Side-chain substitutions in a minibinder for a plant prolyl isomerase

The target was a peptidyl-prolyl cis-trans isomerase from Pentapetalae, and the binder was a three-helix protein of 64 residues. All structures and outcomes described here were computed, and none was checked by experiment.

Target sequence: MASSASGTQVRASHILIKHEGSRRKASWKDPEGRVIKNTTRDSAISELKAIREDIVSGKAKFEDVASRISDCSSAKRGGDLGPFGRGQMQKPFEETTFSLKVGEISDIVDTDSGVHIILRTG

Starting design: EEEEEFERIMRELNEMVEGMSEEEFVEFLIDYYEMAGRNENAFRIFRLLLERFRRRFGRRRRRR

On the binder's first helix, Ile9 rested against target Gln9, Pro83, Phe84 and Gln88, and Glu12 paired with target Arg11. On the second, Glu27, Asp31 and Glu34 formed salt bridges with the target's basic residues, while Met35 lay among target His14, Met89, Phe93 and His116. The following loop and the third helix ran past target Gly87 and Gln88.

Each variant was made from the baseline, meaning the best design up to that point, and compared with it. Substitutions always refer to the binder.

1. I9T/A36Y/A42Q changed Ile9 and two alanines: Ala36 grazed target residues 88 to 90, and Ala42 touched target Gln88 and shared a backbone hydrogen bond with Gly87. Carrying these substitutions, the binder was predicted to attach less firmly. Thr9 hydrogen-bonded to target Gln9 but left Pro83 and Phe84, Tyr36 met target Met89, and Gln42 lost the backbone bond. Either loss could have contributed.

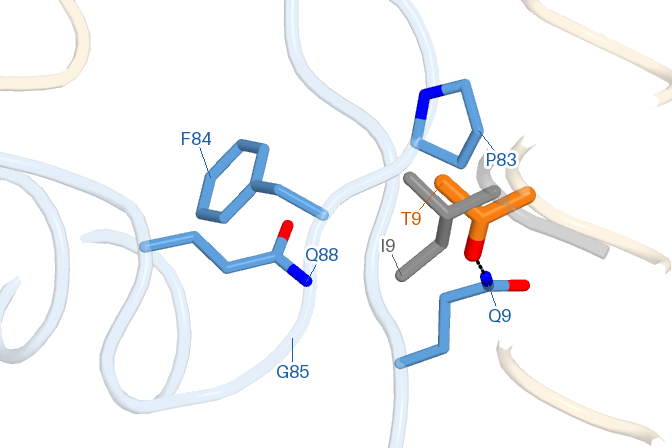
I9T, with the old side chain gray, the new one orange, and target residues including Gln9, Pro83 and Phe84 blue. Here and below, any dashes link polar atoms that lie close in one sampled model; the text follows the consensus of the predictions, so the two can differ.

2. D31N/G37S/N41Y replaced Asp31, which bonded to target Arg24 and Ser73; Gly37, whose backbone bonded to target Gln88; and Asn41, which brushed target Arg86 and Gly87. Against the baseline, this variant lost on predicted affinity. Ser37 kept the backbone bond and Tyr41 reached target Gln88, but neutral Asn31 gave up the salt bridge and one hydrogen bond, a plausible cost.

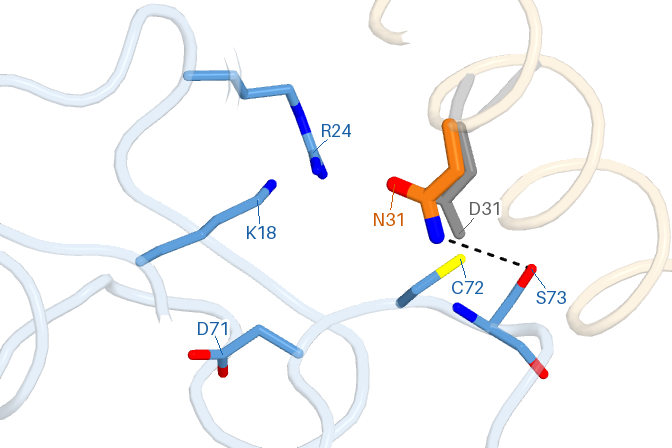
D31N beside target Arg24, Cys72 and Ser73.

3. N41L altered only Asn41, at the fringe of target Arg86 and Gly87. In the modelled complex, the change was roughly affinity-neutral and was not kept. Leu41 settled against target Gly87 and Gln88, so extra contact at this polar edge seemed to be worth little.

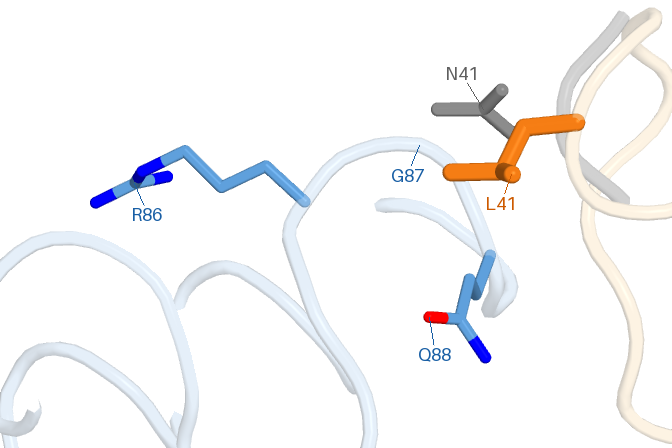
N41L beside target Arg86, Gly87 and Gln88.

4. E1K/D31P/Y32I replaced Glu1, which skimmed target Ala5; Asp31, the partner of target Arg24 and Ser73; and Tyr32, hydrogen-bonded to target Gln88. The binder was expected to attach far less firmly. It could not be placed reliably, so its contacts were unknown. Proline probably disrupted the second helix, and neither Pro31 nor Ile32 could supply the old side-chain bonds.

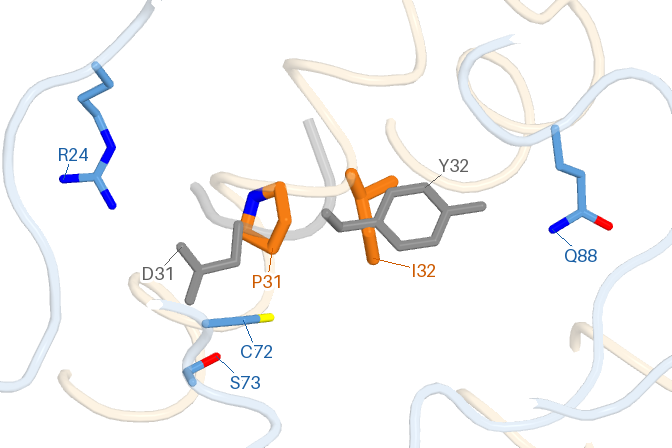
D31P/Y32I laid onto the earlier design's pose, with target Arg24, Cys72, Ser73 and Gln88.

5. N39T changed a loop residue that touched target Gly87 and hydrogen-bonded to its backbone. The variant won on predicted affinity and became the baseline. Thr39 made the same contacts, while the backbone of binder Glu27 gained a bond to target Ser73. The local contacts did not explain the gain, though branched threonine may have steadied the loop.

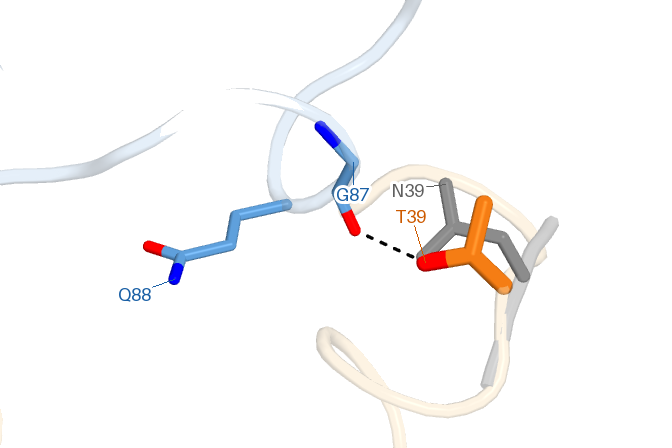
N39T beside target Gly87 and Gln88.

6. E2S/A36M/A42G replaced Glu2, which had no lasting target contact; Ala36, at the edge of target residues 88 to 90; and Ala42, against target Gln88. The combination was computed to enhance affinity, and all three substitutions were carried forward. Ser2 and Met36 added no contacts, and Gly42 only grazed target Gly87 and Gln88. The contacts offered no clear reason, and no single substitution could be credited.

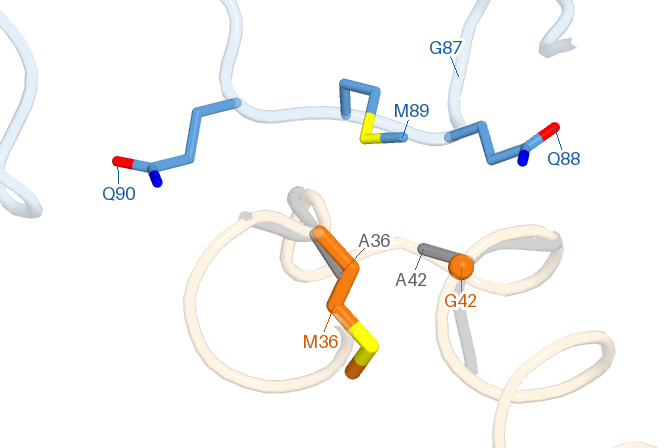
A36M/A42G beside target Gly87, Gln88, Met89 and Gln90.

7. I9N put an amide where isoleucine had covered target Gln9, Pro83 and Phe84. With it, the binder was predicted to hold less firmly. Of those partners Asn9 kept only Pro83, and binder Arg8 lost a hydrogen bond to target Gln9. This single substitution suggested that the proline and phenylalanine rings were better matched by a nonpolar side chain.

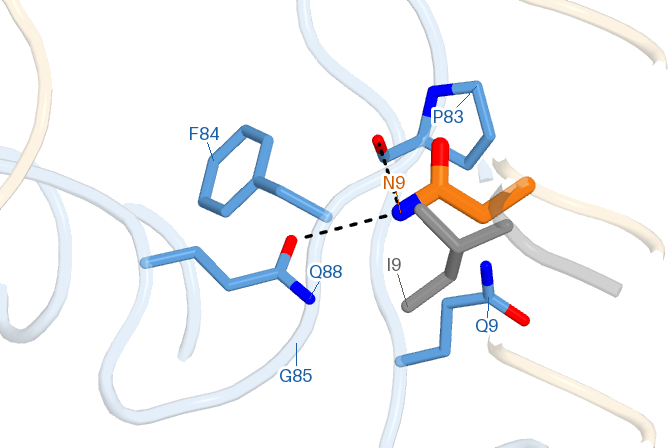
I9N beside target Gln9, Pro83 and Phe84.

8. N41H exchanged the asparagine lying loosely by target Arg86 and Gly87. The variant about tied on predicted affinity, leaving the baseline unchanged. His41 leaned on target Gly87 and Gln88 as leucine had, another sign that this position contributed little.

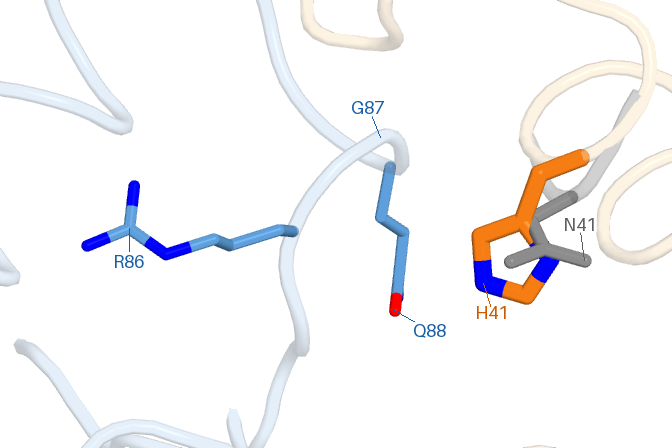
N41H beside target Arg86, Gly87 and Gln88.

9. L13H/I30E/G42T replaced Leu13, against target Pro83; Ile30, against target Arg24; and Gly42, just touching target Gly87 and Gln88. The modelled effect was a large reduction in affinity. Thr42 met target Gln88, but His13 had no stable contact and binder Ile9 slipped off target Gln9 and Pro83. Glu30 scarcely reached target Arg24 despite its opposite charge. Lost packing on two helices was a likely cause.

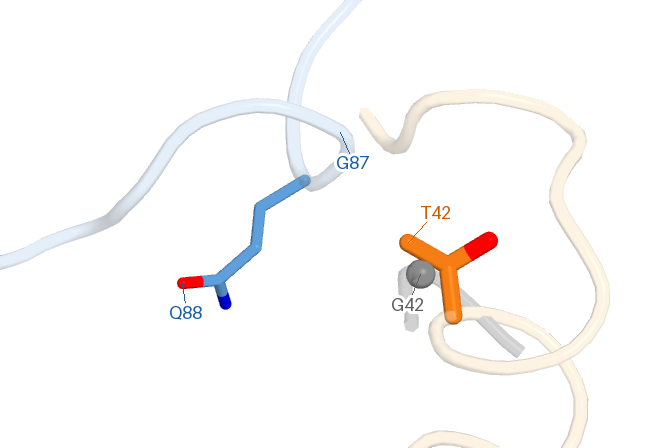
G42T beside target Gly87 and Gln88.

10. I9E/E27Q/E34R changed Ile9, on the patch around target Pro83; Glu27, paired with target Lys76; and Glu34, paired with target Lys18 and Arg24. The binder was predicted to attach much less firmly, and no dependable placement emerged. Arg34 would have faced like charges and Glu9 a largely nonpolar surface, either of which could have been costly.

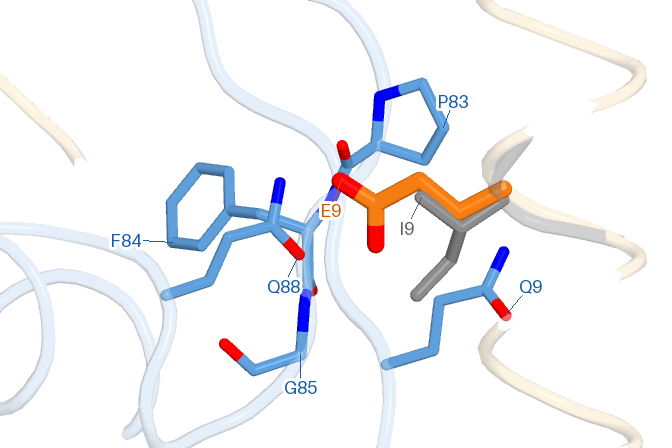
I9E laid onto the earlier design's pose, with target Gln9, Pro83 and Phe84.

11. I9S/G37Y/N41Q replaced Ile9 on that same patch, Gly37 with its backbone bond to target Gln88, and the peripheral Asn41. Against the baseline, it lost heavily on computed affinity. Ser9 made only a hydrogen bond to target Gln9, Tyr37 lost steady contact, and Gln41 touched target Gly87 and Gln88. The missing nonpolar packing and backbone bond probably both mattered.

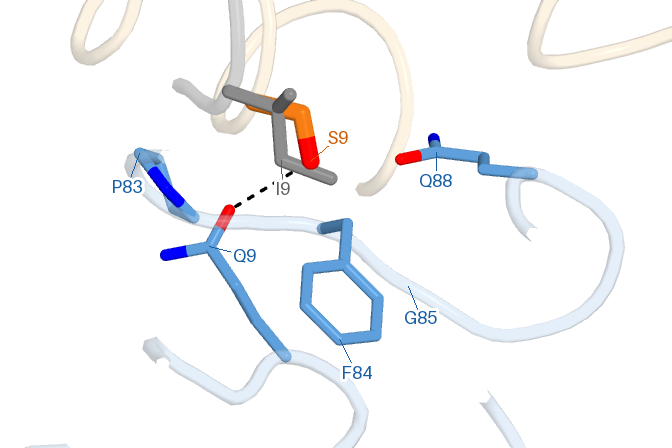
I9S beside target Gln9, Pro83 and Phe84.

12. G37D gave a side chain to the loop glycine bonded to the backbone of target Gln88. The change was predicted to reduce affinity. Asp37 kept the bond and added contact with target Gln88 and Met89, so the contacts did not account for the loss. The loop may have needed a backbone shape most accessible to glycine.

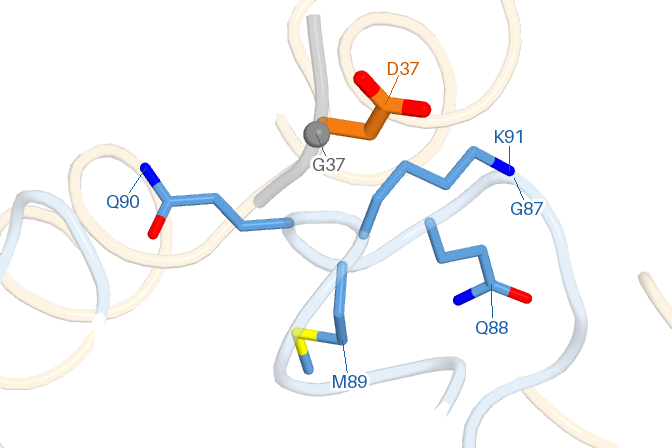
G37D beside target Gln88, Met89 and Gln90.

13. I9V/E34F/G42E replaced Ile9, on target Gln9, Pro83 and Phe84; Glu34, bridging target Lys18 and Arg24; and Gly42, near target Gly87. The binder was expected to hold far less firmly. Val9 fell short of target Phe84, Phe34 formed neither salt bridge, and binder Asp31 lost its own bridge to target Arg24. New hydrogen bonds from Glu42 to the target backbone at Gln88 and Met89 apparently could not compensate.

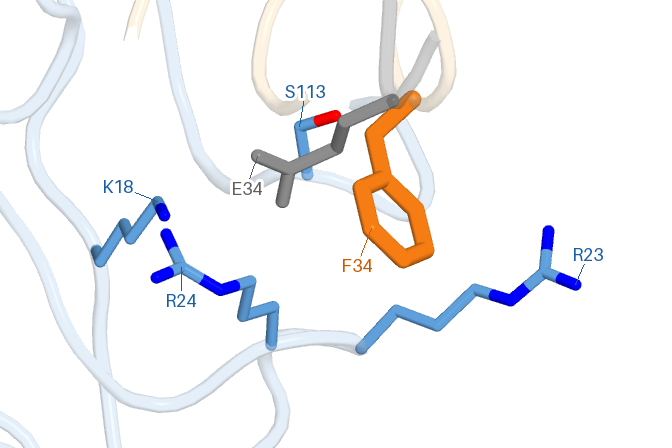
E34F beside target Lys18, Arg23, Arg24 and Ser113.

14. L13Y put a larger, aromatic residue where leucine had rested on target Pro83. It beat the baseline on predicted affinity and took its place. Tyr13 lay against target Gly82 and hydrogen-bonded to target Gln88 and the Pro83 backbone. Binder Glu12 and Phe28 also gained packing against target Arg11 and Arg77, respectively. A flat ring with a polar tip probably suited this exposed stretch of backbone.

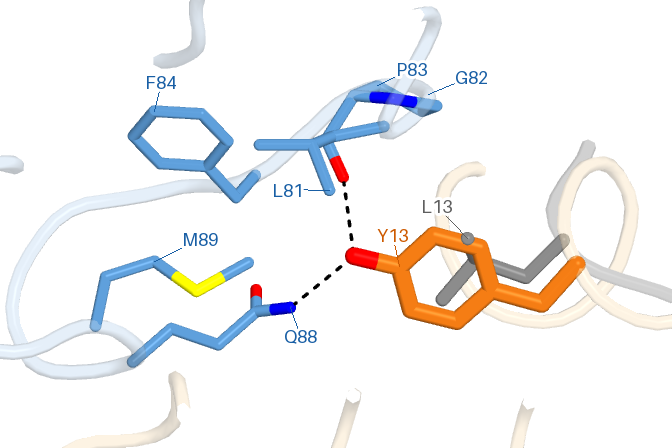
L13Y beside target Gly82, Pro83 and Gln88.

15. Y13L/F28Y/E34P removed that tyrosine, along with Phe28, against target Arg77, and Glu34, the partner of target Lys18 and Arg24. Computed affinity fell sharply. Leu13 touched only target Pro83, Tyr28 hardly met the target, and Pro34 kept just a backbone bond to target Gln90. Beyond undoing the previous gain, the variant lost two salt bridges and may have distorted the second helix.

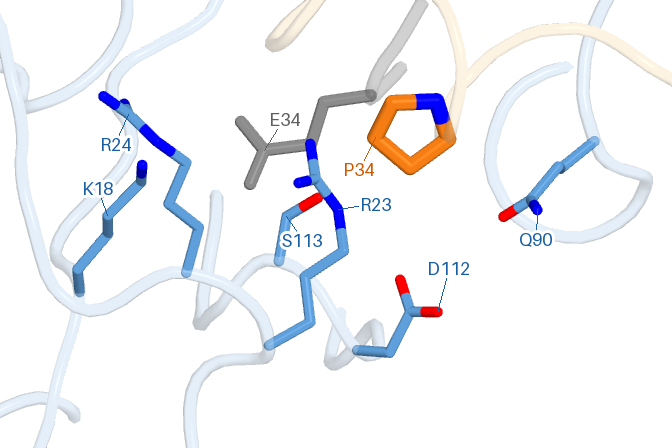
E34P beside target Lys18, Arg24, Gln90 and Ser113.

16. Y13Q replaced the tyrosine that spanned target Gly82, Pro83 and Gln88. Carrying glutamine, the binder was predicted to attach less firmly. Gln13 hydrogen-bonded to the target backbone at Leu81 and Pro83 but lost the contacts with Gly82 and Gln88, and nearby packing loosened. Hydrogen bonds alone seemed unable to replace the ring.

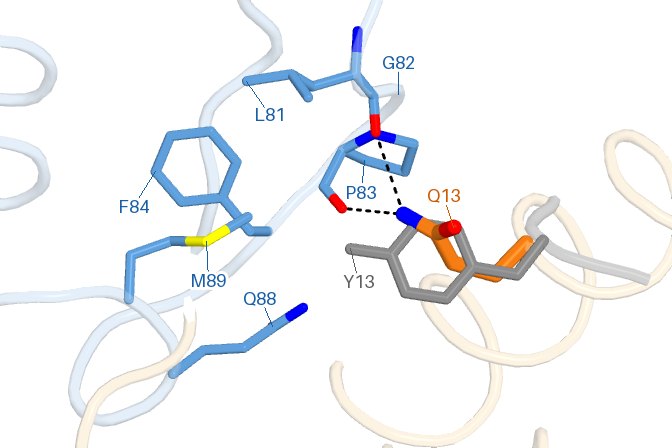
Y13Q beside target Leu81, Gly82, Pro83 and Gln88.

17. Y13L/M36E/N41I changed the same tyrosine, plus Met36 and Asn41, which lightly touched the target loop spanning residues 86 to 90. The variant lost by a wide margin on modelled affinity. Leu13 made no stable contact, Glu36 and Ile41 stayed marginal, and target Lys76 switched from binder Glu27 to Glu24. Losing tyrosine likely explained part of the drop, and the charge at position 36 may have added to it.

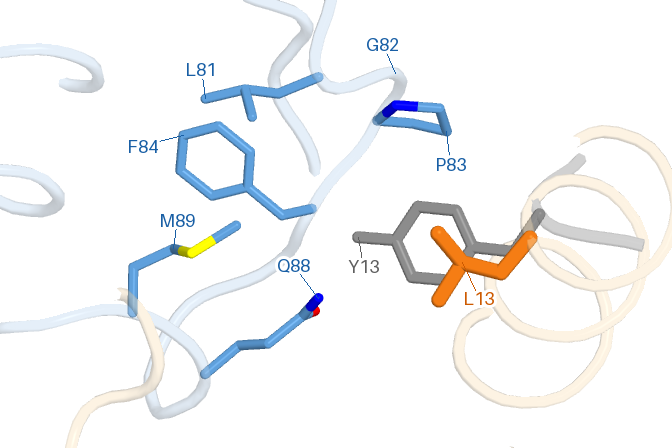
Y13L beside target Gly82, Pro83 and Gln88.

18. E27Q neutralized the glutamate paired with target Lys76. The substitution was predicted to be about affinity-neutral and was not adopted. Gln27 gave up the salt bridge and rested on target Trp28, so either the bridge was worth little or the new contact offset its loss.

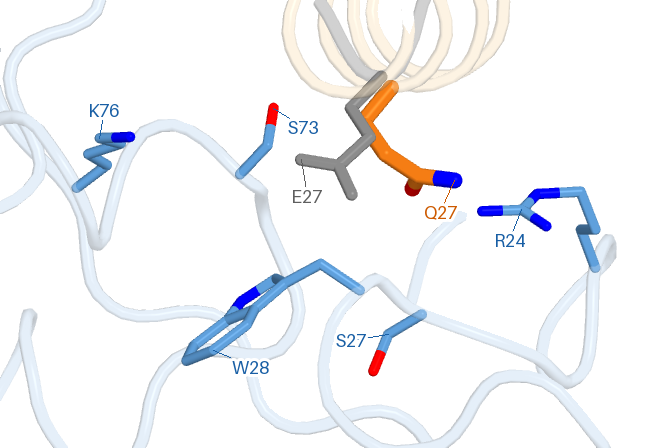
E27Q beside target Trp28, Ser73 and Lys76.

The best design overall was variant 14, which carried E2S/L13Y/A36M/N39T/A42G. Its predicted binding was far better than that of the starting design, and its interface was modelled with confidence.

Final design: ESEEEFERIMREYNEMVEGMSEEEFVEFLIDYYEMMGRTENGFRIFRLLLERFRRRFGRRRRRR

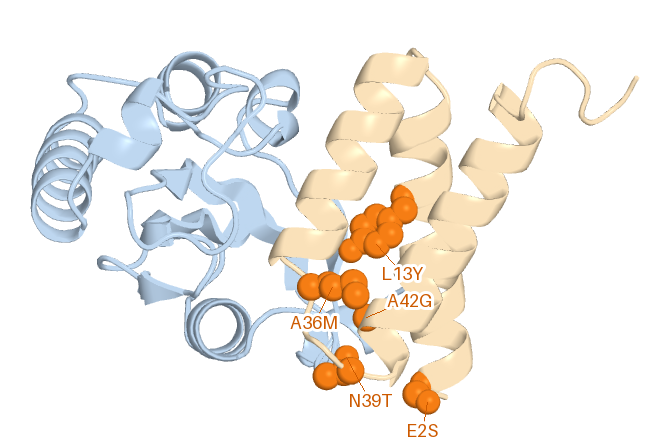
The whole final complex, with the target pale blue, the binder pale orange, and side chains that differ from the start as orange spheres.

Against this target, the predictions favored a sizeable nonpolar side chain, isoleucine, at binder position 9 over target Pro83 and Phe84. At position 13 they favored tyrosine, which combined packing with hydrogen bonds. They also favored acids at binder positions 31 and 34, facing target Arg24 and Lys18, although these were changed only alongside other residues. Binder Glu12 and Met35 sat in the final interface but were never varied.

Along the target loop around Gly87 and Gln88, the preferred binder residues were Gly37 and Thr39, with Met36 and Gly42 supported only as part of a group. Position 41 tolerated leucine or histidine, and position 27 glutamine, without benefit. The predictions argued against polar residues at 9, losing the tyrosine at 13, adding a side chain at 37 and, less directly, placing proline in the second helix or removing the acids at 31 and 34.